# Nanobody substitutions against a Thiodiazotropha diguanylate cyclase

Target, a diguanylate cyclase from Thiodiazotropha (possibly a single domain): MEQAIHQANRTNTAFTLIIMDVDHFKKINDELGHEIGDQVLMQLGIFLKGFLRSSDKIFRIGGEEFLILLYNTDEASSIDIAEEIRKGIEDLSLIPDRTVTVSIGVAGLSSVRDWKQWMNVCDKSLYEAKNLGRNRVVACEG

Starting nanobody (VHH), 113 residues: DVQLQASGGGSVQAGGSLRLSCVASQNISSFVLMGWYRQVPGSQRERVALIFREQKYAAGSVEGRFTISRDNAKNSIYLQMNNLKPEDSAVYYCRAMRYGTYWGQGTQVTVSS

The site is largely helical, with target Ile46, Phe47, Phe51, Ile81 and Leu92 forming a hydrophobic surface bordered by Gln43, Arg53, Glu84, Asp91 and Ser93. The nanobody meets it with all three CDRs and two framework residues. Numbering is sequential along each chain, rather than by an antibody scheme.

All structures and binding outcomes here are computed, not measured. Each round makes substitutions in the reference, the best nanobody so far, and is compared with it.

## Round 1: Leu33Tyr/Arg95Phe/Arg98Asp/Tyr99Phe

Binder Arg95 forms a salt bridge with target Asp91, while Leu33 and Arg98 only graze the site. Binder Tyr99 lies against target Leu52, Arg53 and Ile81, hydrogen-bonds to Arg53 and Thr73, and pairs its backbone with that of Phe51.

Predicted affinity is far lower, and no reliable pose emerges. Losing both a charge pair and a hydroxyl is a plausible cause.

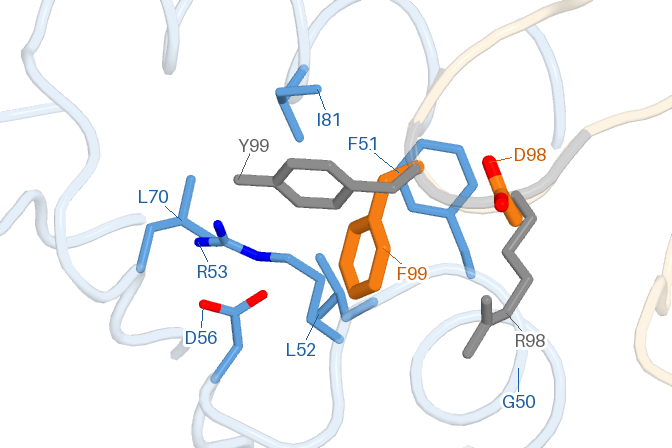
Tyr99Phe/Arg98Asp overlaid on the reference pose near target Phe51, Leu52 and Arg53, with old side chains gray, new ones orange and target residues blue. Only one of the repeated predictions is pictured each time, with dashes for its possible hydrogen bonds; only those that persist from model to model count as bonds in the text.

## Round 2: Met97Leu/Tyr99Leu

Binder Met97 rests against target Phe47, Phe51, Glu84 and Gly88, and Tyr99 reaches toward Arg53 and Ile81.

The pair has much lower predicted affinity and an uncertain placement. Leucine probably cannot replace the reach and polar tip of Tyr99, although neither change is isolated.

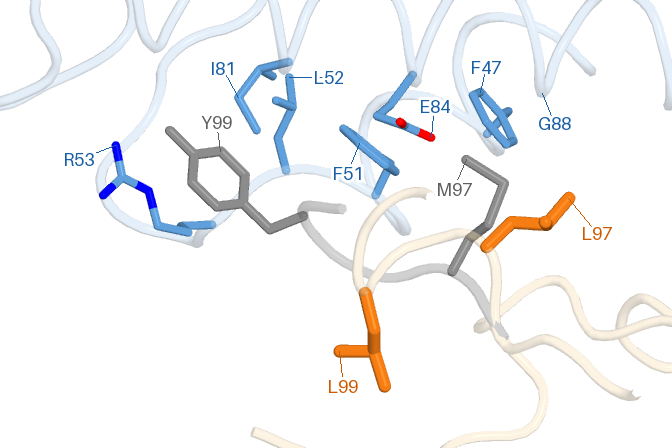
Tyr99Leu/Met97Leu overlaid on the reference pose near target Phe47, Phe51 and Arg53.

## Round 3: Leu33Tyr/Arg53Ser

Binder Leu33 brushes target Gly88 and Leu92, and the binder's own Arg53 leans on target Ile46.

Predicted affinity falls sharply, leaving no dependable model of the complex. Tyrosine may be too bulky at 33, or serine too short to cover target Ile46.

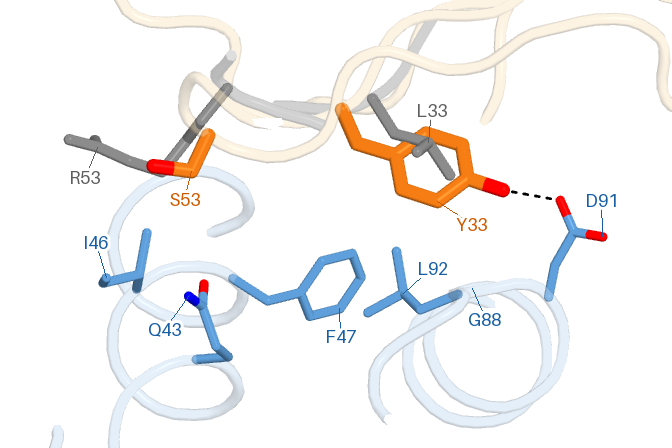
Leu33Tyr/Arg53Ser near target Ile46, Gly88 and Leu92.

## Round 4: Ser30Gln/Phe52Leu

Binder Ser30 skims target Gly50, while Phe52 covers target Gln43, Ile46, Phe47 and Leu92.

Predicted affinity is lower. Gln30 remains marginal, and Leu52 keeps the three hydrophobic partners but loses target Gln43. Binder Leu33, Leu50 and Tyr57 gain contacts with target Phe47, Leu92 and Gln43, respectively. These apparently fail to compensate for the ring's broader coverage.

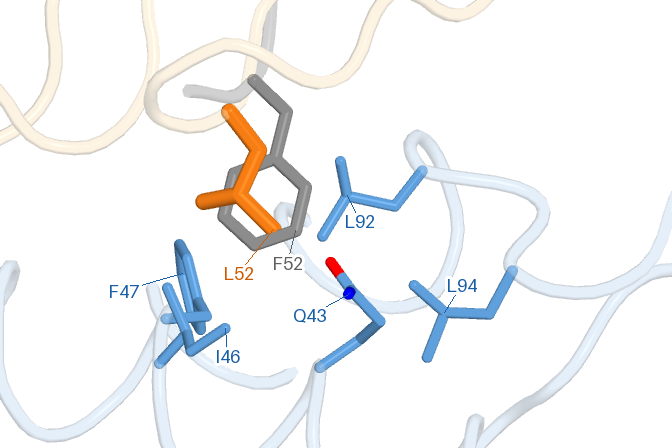
Phe52Leu near target Gln43, Ile46, Phe47 and Leu92.

## Round 5: Val32Pro/Tyr99His

Binder Val32 sits against target Phe47, Gly50 and Phe51, the last also being Tyr99's backbone partner.

The variant cannot be placed reliably, and its predicted affinity is far lower. Proline may distort CDR1, and histidine may fall short of tyrosine's hydrogen-bond partners.

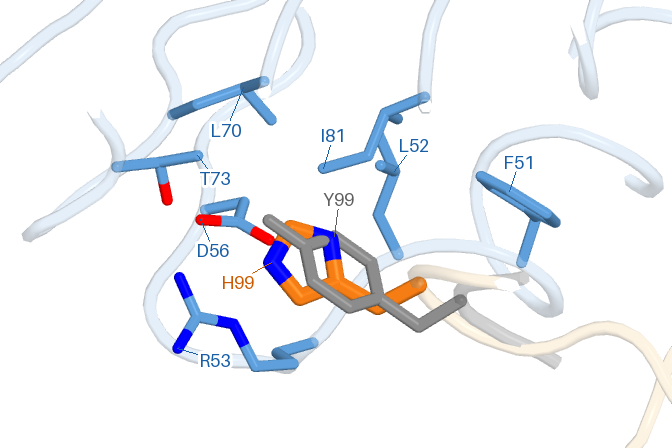
Tyr99His near target Phe51, Arg53, Thr73 and Ile81.

## Round 6: Val32Leu/Phe52Leu/Arg95Tyr/Gly100Ser

Binder Val32 and Phe52 share target Phe47, Arg95 pairs with target Asp91, and Gly100 lightly contacts target Phe51, Ile81 and Glu84.

A large drop in predicted affinity follows, with the pose unresolved. Removing the positive charge while reshaping two hydrophobic contacts probably disturbs too much of the interface.

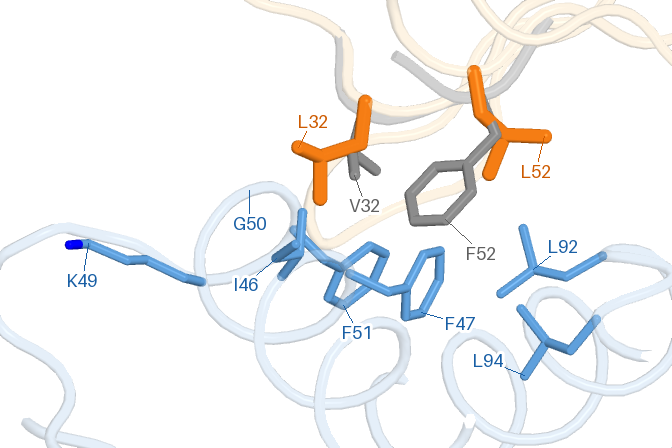
Phe52Leu/Val32Leu overlaid on the reference pose near target Ile46, Phe47 and Phe51.

## Round 7: Leu33Ile/Arg53Glu/Tyr57Thr/Thr101Ser

Binder Leu33 is at the fringe of target Gly88 and Leu92. Binder Arg53 contacts target Ile46, Tyr57 contacts target Ser93, and Thr101 hydrogen-bonds to target Glu84.

Predicted affinity is higher, and this design becomes the reference. Ile33 now nestles against target Phe47 and Leu92, while Glu53, Thr57 and Ser101 retain their predecessors' contacts. Isoleucine's branching may fit the hydrophobic surface better, but no single substitution can be credited.

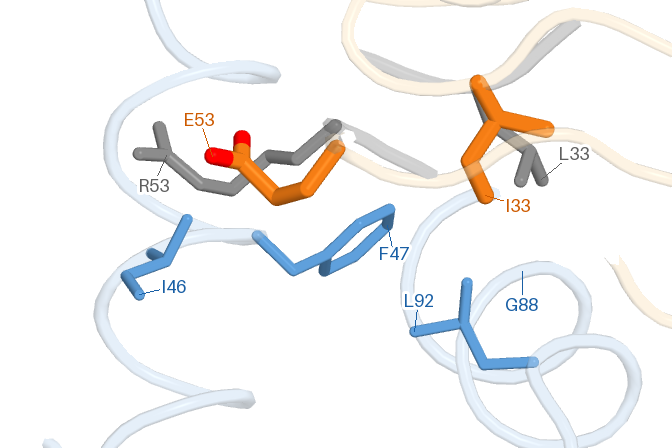
Leu33Ile/Arg53Glu near target Ile46, Phe47, Gly88 and Leu92.

## Round 8: Met97Leu/Tyr99Leu

In the new reference, binder Met97 contacts target Phe47, Phe51 and Gly88, and Tyr99 retains its original partners.

Predicted affinity is again far lower, without a settled pose. The round 7 substitutions evidently do not offset the cost of this pair.

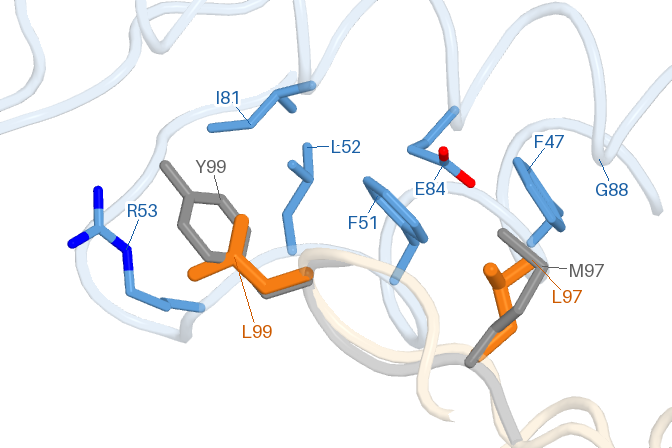
Tyr99Leu/Met97Leu near target Phe47, Phe51, Arg53 and Ile81.

## Round 9: Val32Ile/Phe52Tyr/Arg95His/Gly100Val

Binder Arg95 now bridges both target Glu84 and Asp91. Val32 and Phe52 flank target Phe47, and Gly100 stays peripheral.

The result is much lower predicted affinity and no trustworthy placement. Histidine, shorter and mostly neutral, is unlikely to span both carboxylates, though the three enlarged side chains could also contribute.

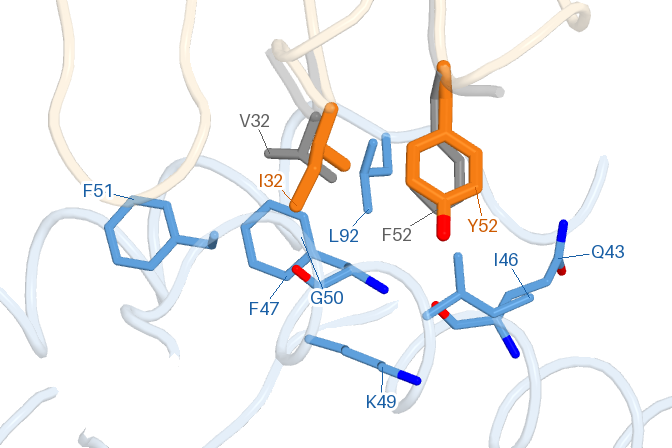
Phe52Tyr/Val32Ile overlaid on the reference pose near target Ile46, Phe47 and Phe51.

## Round 10: Phe52Leu/Arg98Lys/Gly100Tyr/Ser101Tyr

Binder Phe52 covers the patch around target Phe47, and Ser101 hydrogen-bonds to target Glu84. Binder Arg98 and Gly100 both graze target Phe51.

Predicted affinity drops steeply, and the binding mode is undefined. Two adjacent tyrosines may crowd target Glu84, on top of the lost ring at 52.

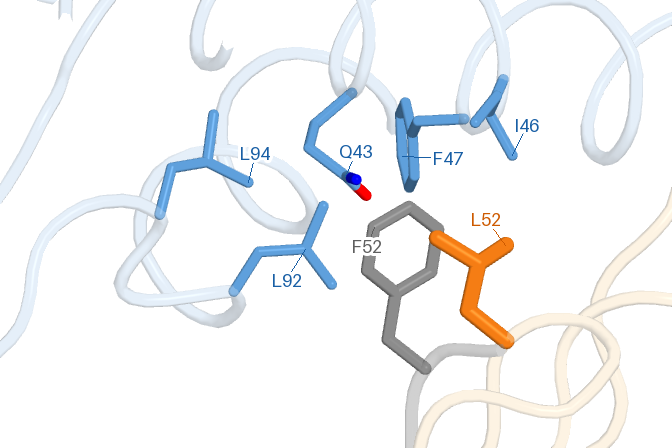
Phe52Leu near target Gln43, Ile46, Phe47 and Leu92.

## Round 11: Ile33Phe/Arg98Met/Tyr99Thr/Gly100Arg

Binder Ile33 contacts target Phe47 and Leu92. Tyr99 extends to target Arg53 and Ile81, between the lightly engaged Arg98 and Gly100.

No convincing complex is modelled, and predicted affinity is far lower. Threonine likely lacks tyrosine's reach, and a ring at 33 may again be too large.

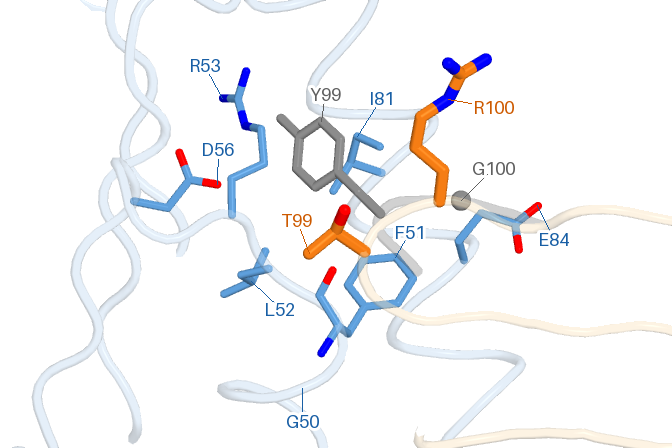
Tyr99Thr/Gly100Arg overlaid on the reference pose near target Phe51, Arg53 and Glu84.

## Round 12: Phe52Ile/Gln55His/Tyr99Val/Gly100Tyr

Binder Phe52 touches target Gln43, to which Gln55 hydrogen-bonds. At the other end of the site, Tyr99 and Gly100 adjoin target Phe51 and Ile81.

This combination has much lower predicted affinity and no reliable orientation. Replacing both aromatic residues with small branched ones probably loosens both ends.

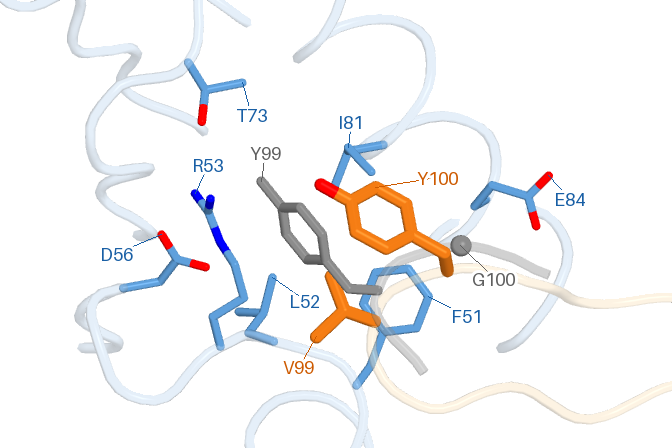
Tyr99Val/Gly100Tyr overlaid on the reference pose near target Phe51, Arg53 and Ile81.

## Round 13: Phe52Trp/Arg95Lys/Tyr99Asp/Ser101Ile

Binder Phe52 contacts target Phe47, Tyr99 contacts target Ile81, and Arg95 and Ser101 both engage target Glu84.

Predicted affinity is far lower, with the pose left in doubt. Likely costs include a carboxylate beside target Ile81, a lost hydroxyl at 101, and lysine's smaller hydrogen-bonding capacity.

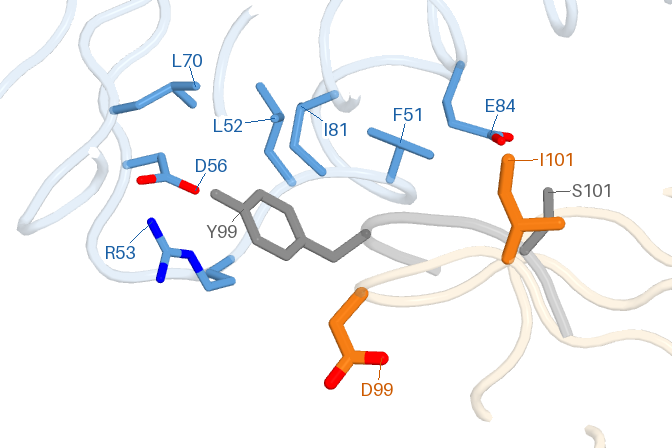
Tyr99Asp/Ser101Ile overlaid on the reference pose near target Arg53, Ile81 and Glu84.

## Round 14: Lys56Pro/Tyr99Leu

Binder Lys56 has no consistent target contact, whereas Tyr99 engages target Phe51, Leu52, Arg53, Thr73 and Ile81.

Predicted affinity declines by a wide margin. Pro56 also lacks steady contact. Leu99 keeps the backbone bond to target Phe51 and still touches Arg53, but loses Leu52, Ile81 and both side-chain hydrogen bonds. This points to the tyrosine side chain, although proline could alter CDR2 indirectly.

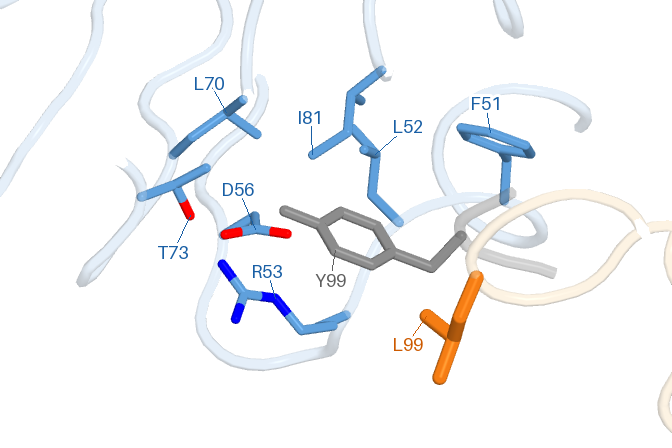
Tyr99Leu near target Phe51, Leu52, Arg53, Thr73 and Ile81.

## Round 15: Gln55His/Tyr99Val

Binder Gln55 hydrogen-bonds to target Gln43, and the Tyr99 side chain to target Arg53 and Thr73.

Much lower predicted affinity accompanies an indeterminate pose. The shortened side chain at 99 is the likelier cause, given the other variants there, but His55 is never tested separately.

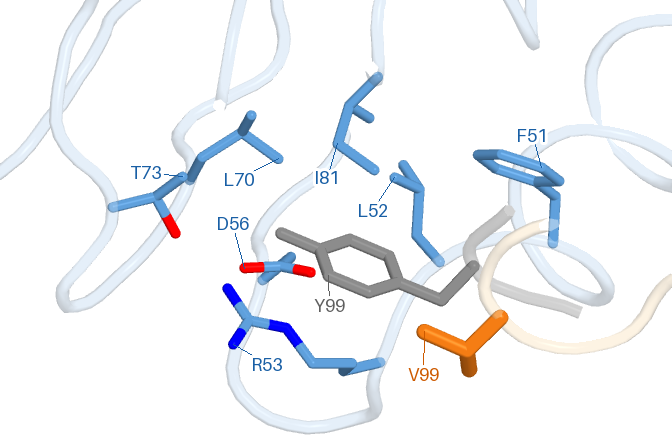
Tyr99Val overlaid on the reference pose near target Leu52, Arg53 and Ile81.

## Round 16: Met97Leu/Gly100Arg

Binder Met97 lies against target Phe47, Phe51 and Gly88, while Gly100 grazes target Phe51, Ile81 and Glu84.

Predicted affinity is higher, and the pair is carried forward. Leu97 keeps both target phenylalanines, and binder Ile33 takes up the Gly88 contact. Arg100 only brushes target Phe51 and Glu84, and Tyr99 loses its bond to target Thr73. These contacts do not clearly explain the gain, though a positive charge near Glu84 may help. Leu97's acceptability here further implicates Tyr99Leu in rounds 2 and 8.

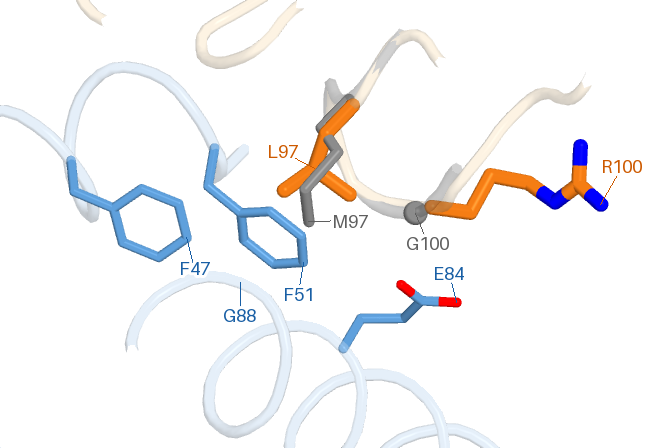
Met97Leu/Gly100Arg near target Phe47, Phe51, Glu84 and Gly88.

## Final design and target preferences

The best design carries Leu33Ile/Arg53Glu/Tyr57Thr/Met97Leu/Gly100Arg/Thr101Ser. Its interface is confidently modelled, and its predicted affinity is higher than that of the starting nanobody.

Final sequence: DVQLQASGGGSVQAGGSLRLSCVASQNISSFVIMGWYRQVPGSQRERVALIFEEQKTAAGSVEGRFTISRDNAKNSIYLQMNNLKPEDSAVYYCRALRYRSYWGQGTQVTVSS

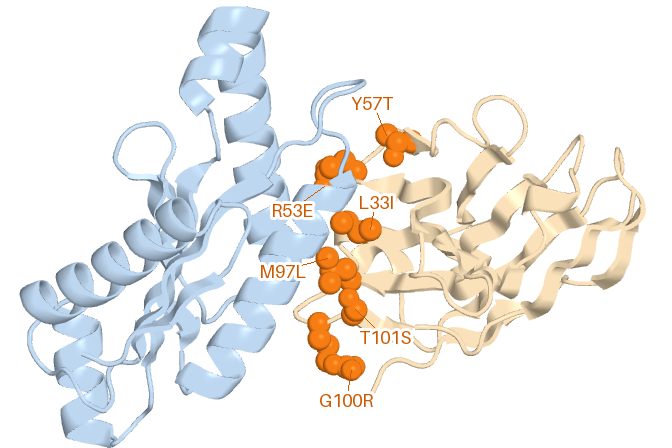
The final complex, with the target pale blue, the binder pale orange and side chains that differ from the start as orange spheres.

The predictions favor compact aliphatic side chains at binder positions 32, 33 and 97, together with Phe52, over the hydrophobic surface around target Phe47, Phe51 and Leu92. They also favor Tyr99, whose ring and hydroxyl suit the mixed surface of target Leu52, Arg53 and Ile81.

At the acidic edge, the preferred arrangement has binder Arg95 bridging target Glu84 and Asp91, with a small hydroxyl-bearing residue at 101. Binder Tyr37 and Arg47 add hydrogen bonds to target Asp91, although neither is varied, and Gln55 bonds to target Gln43. Binder positions 53, 57 and 100 accept quite different side chains.

The predictions argue against replacing binder Phe52, Arg95 or Tyr99, or placing an aromatic ring at 33. Every such variant has lower predicted affinity, although each also carries other substitutions.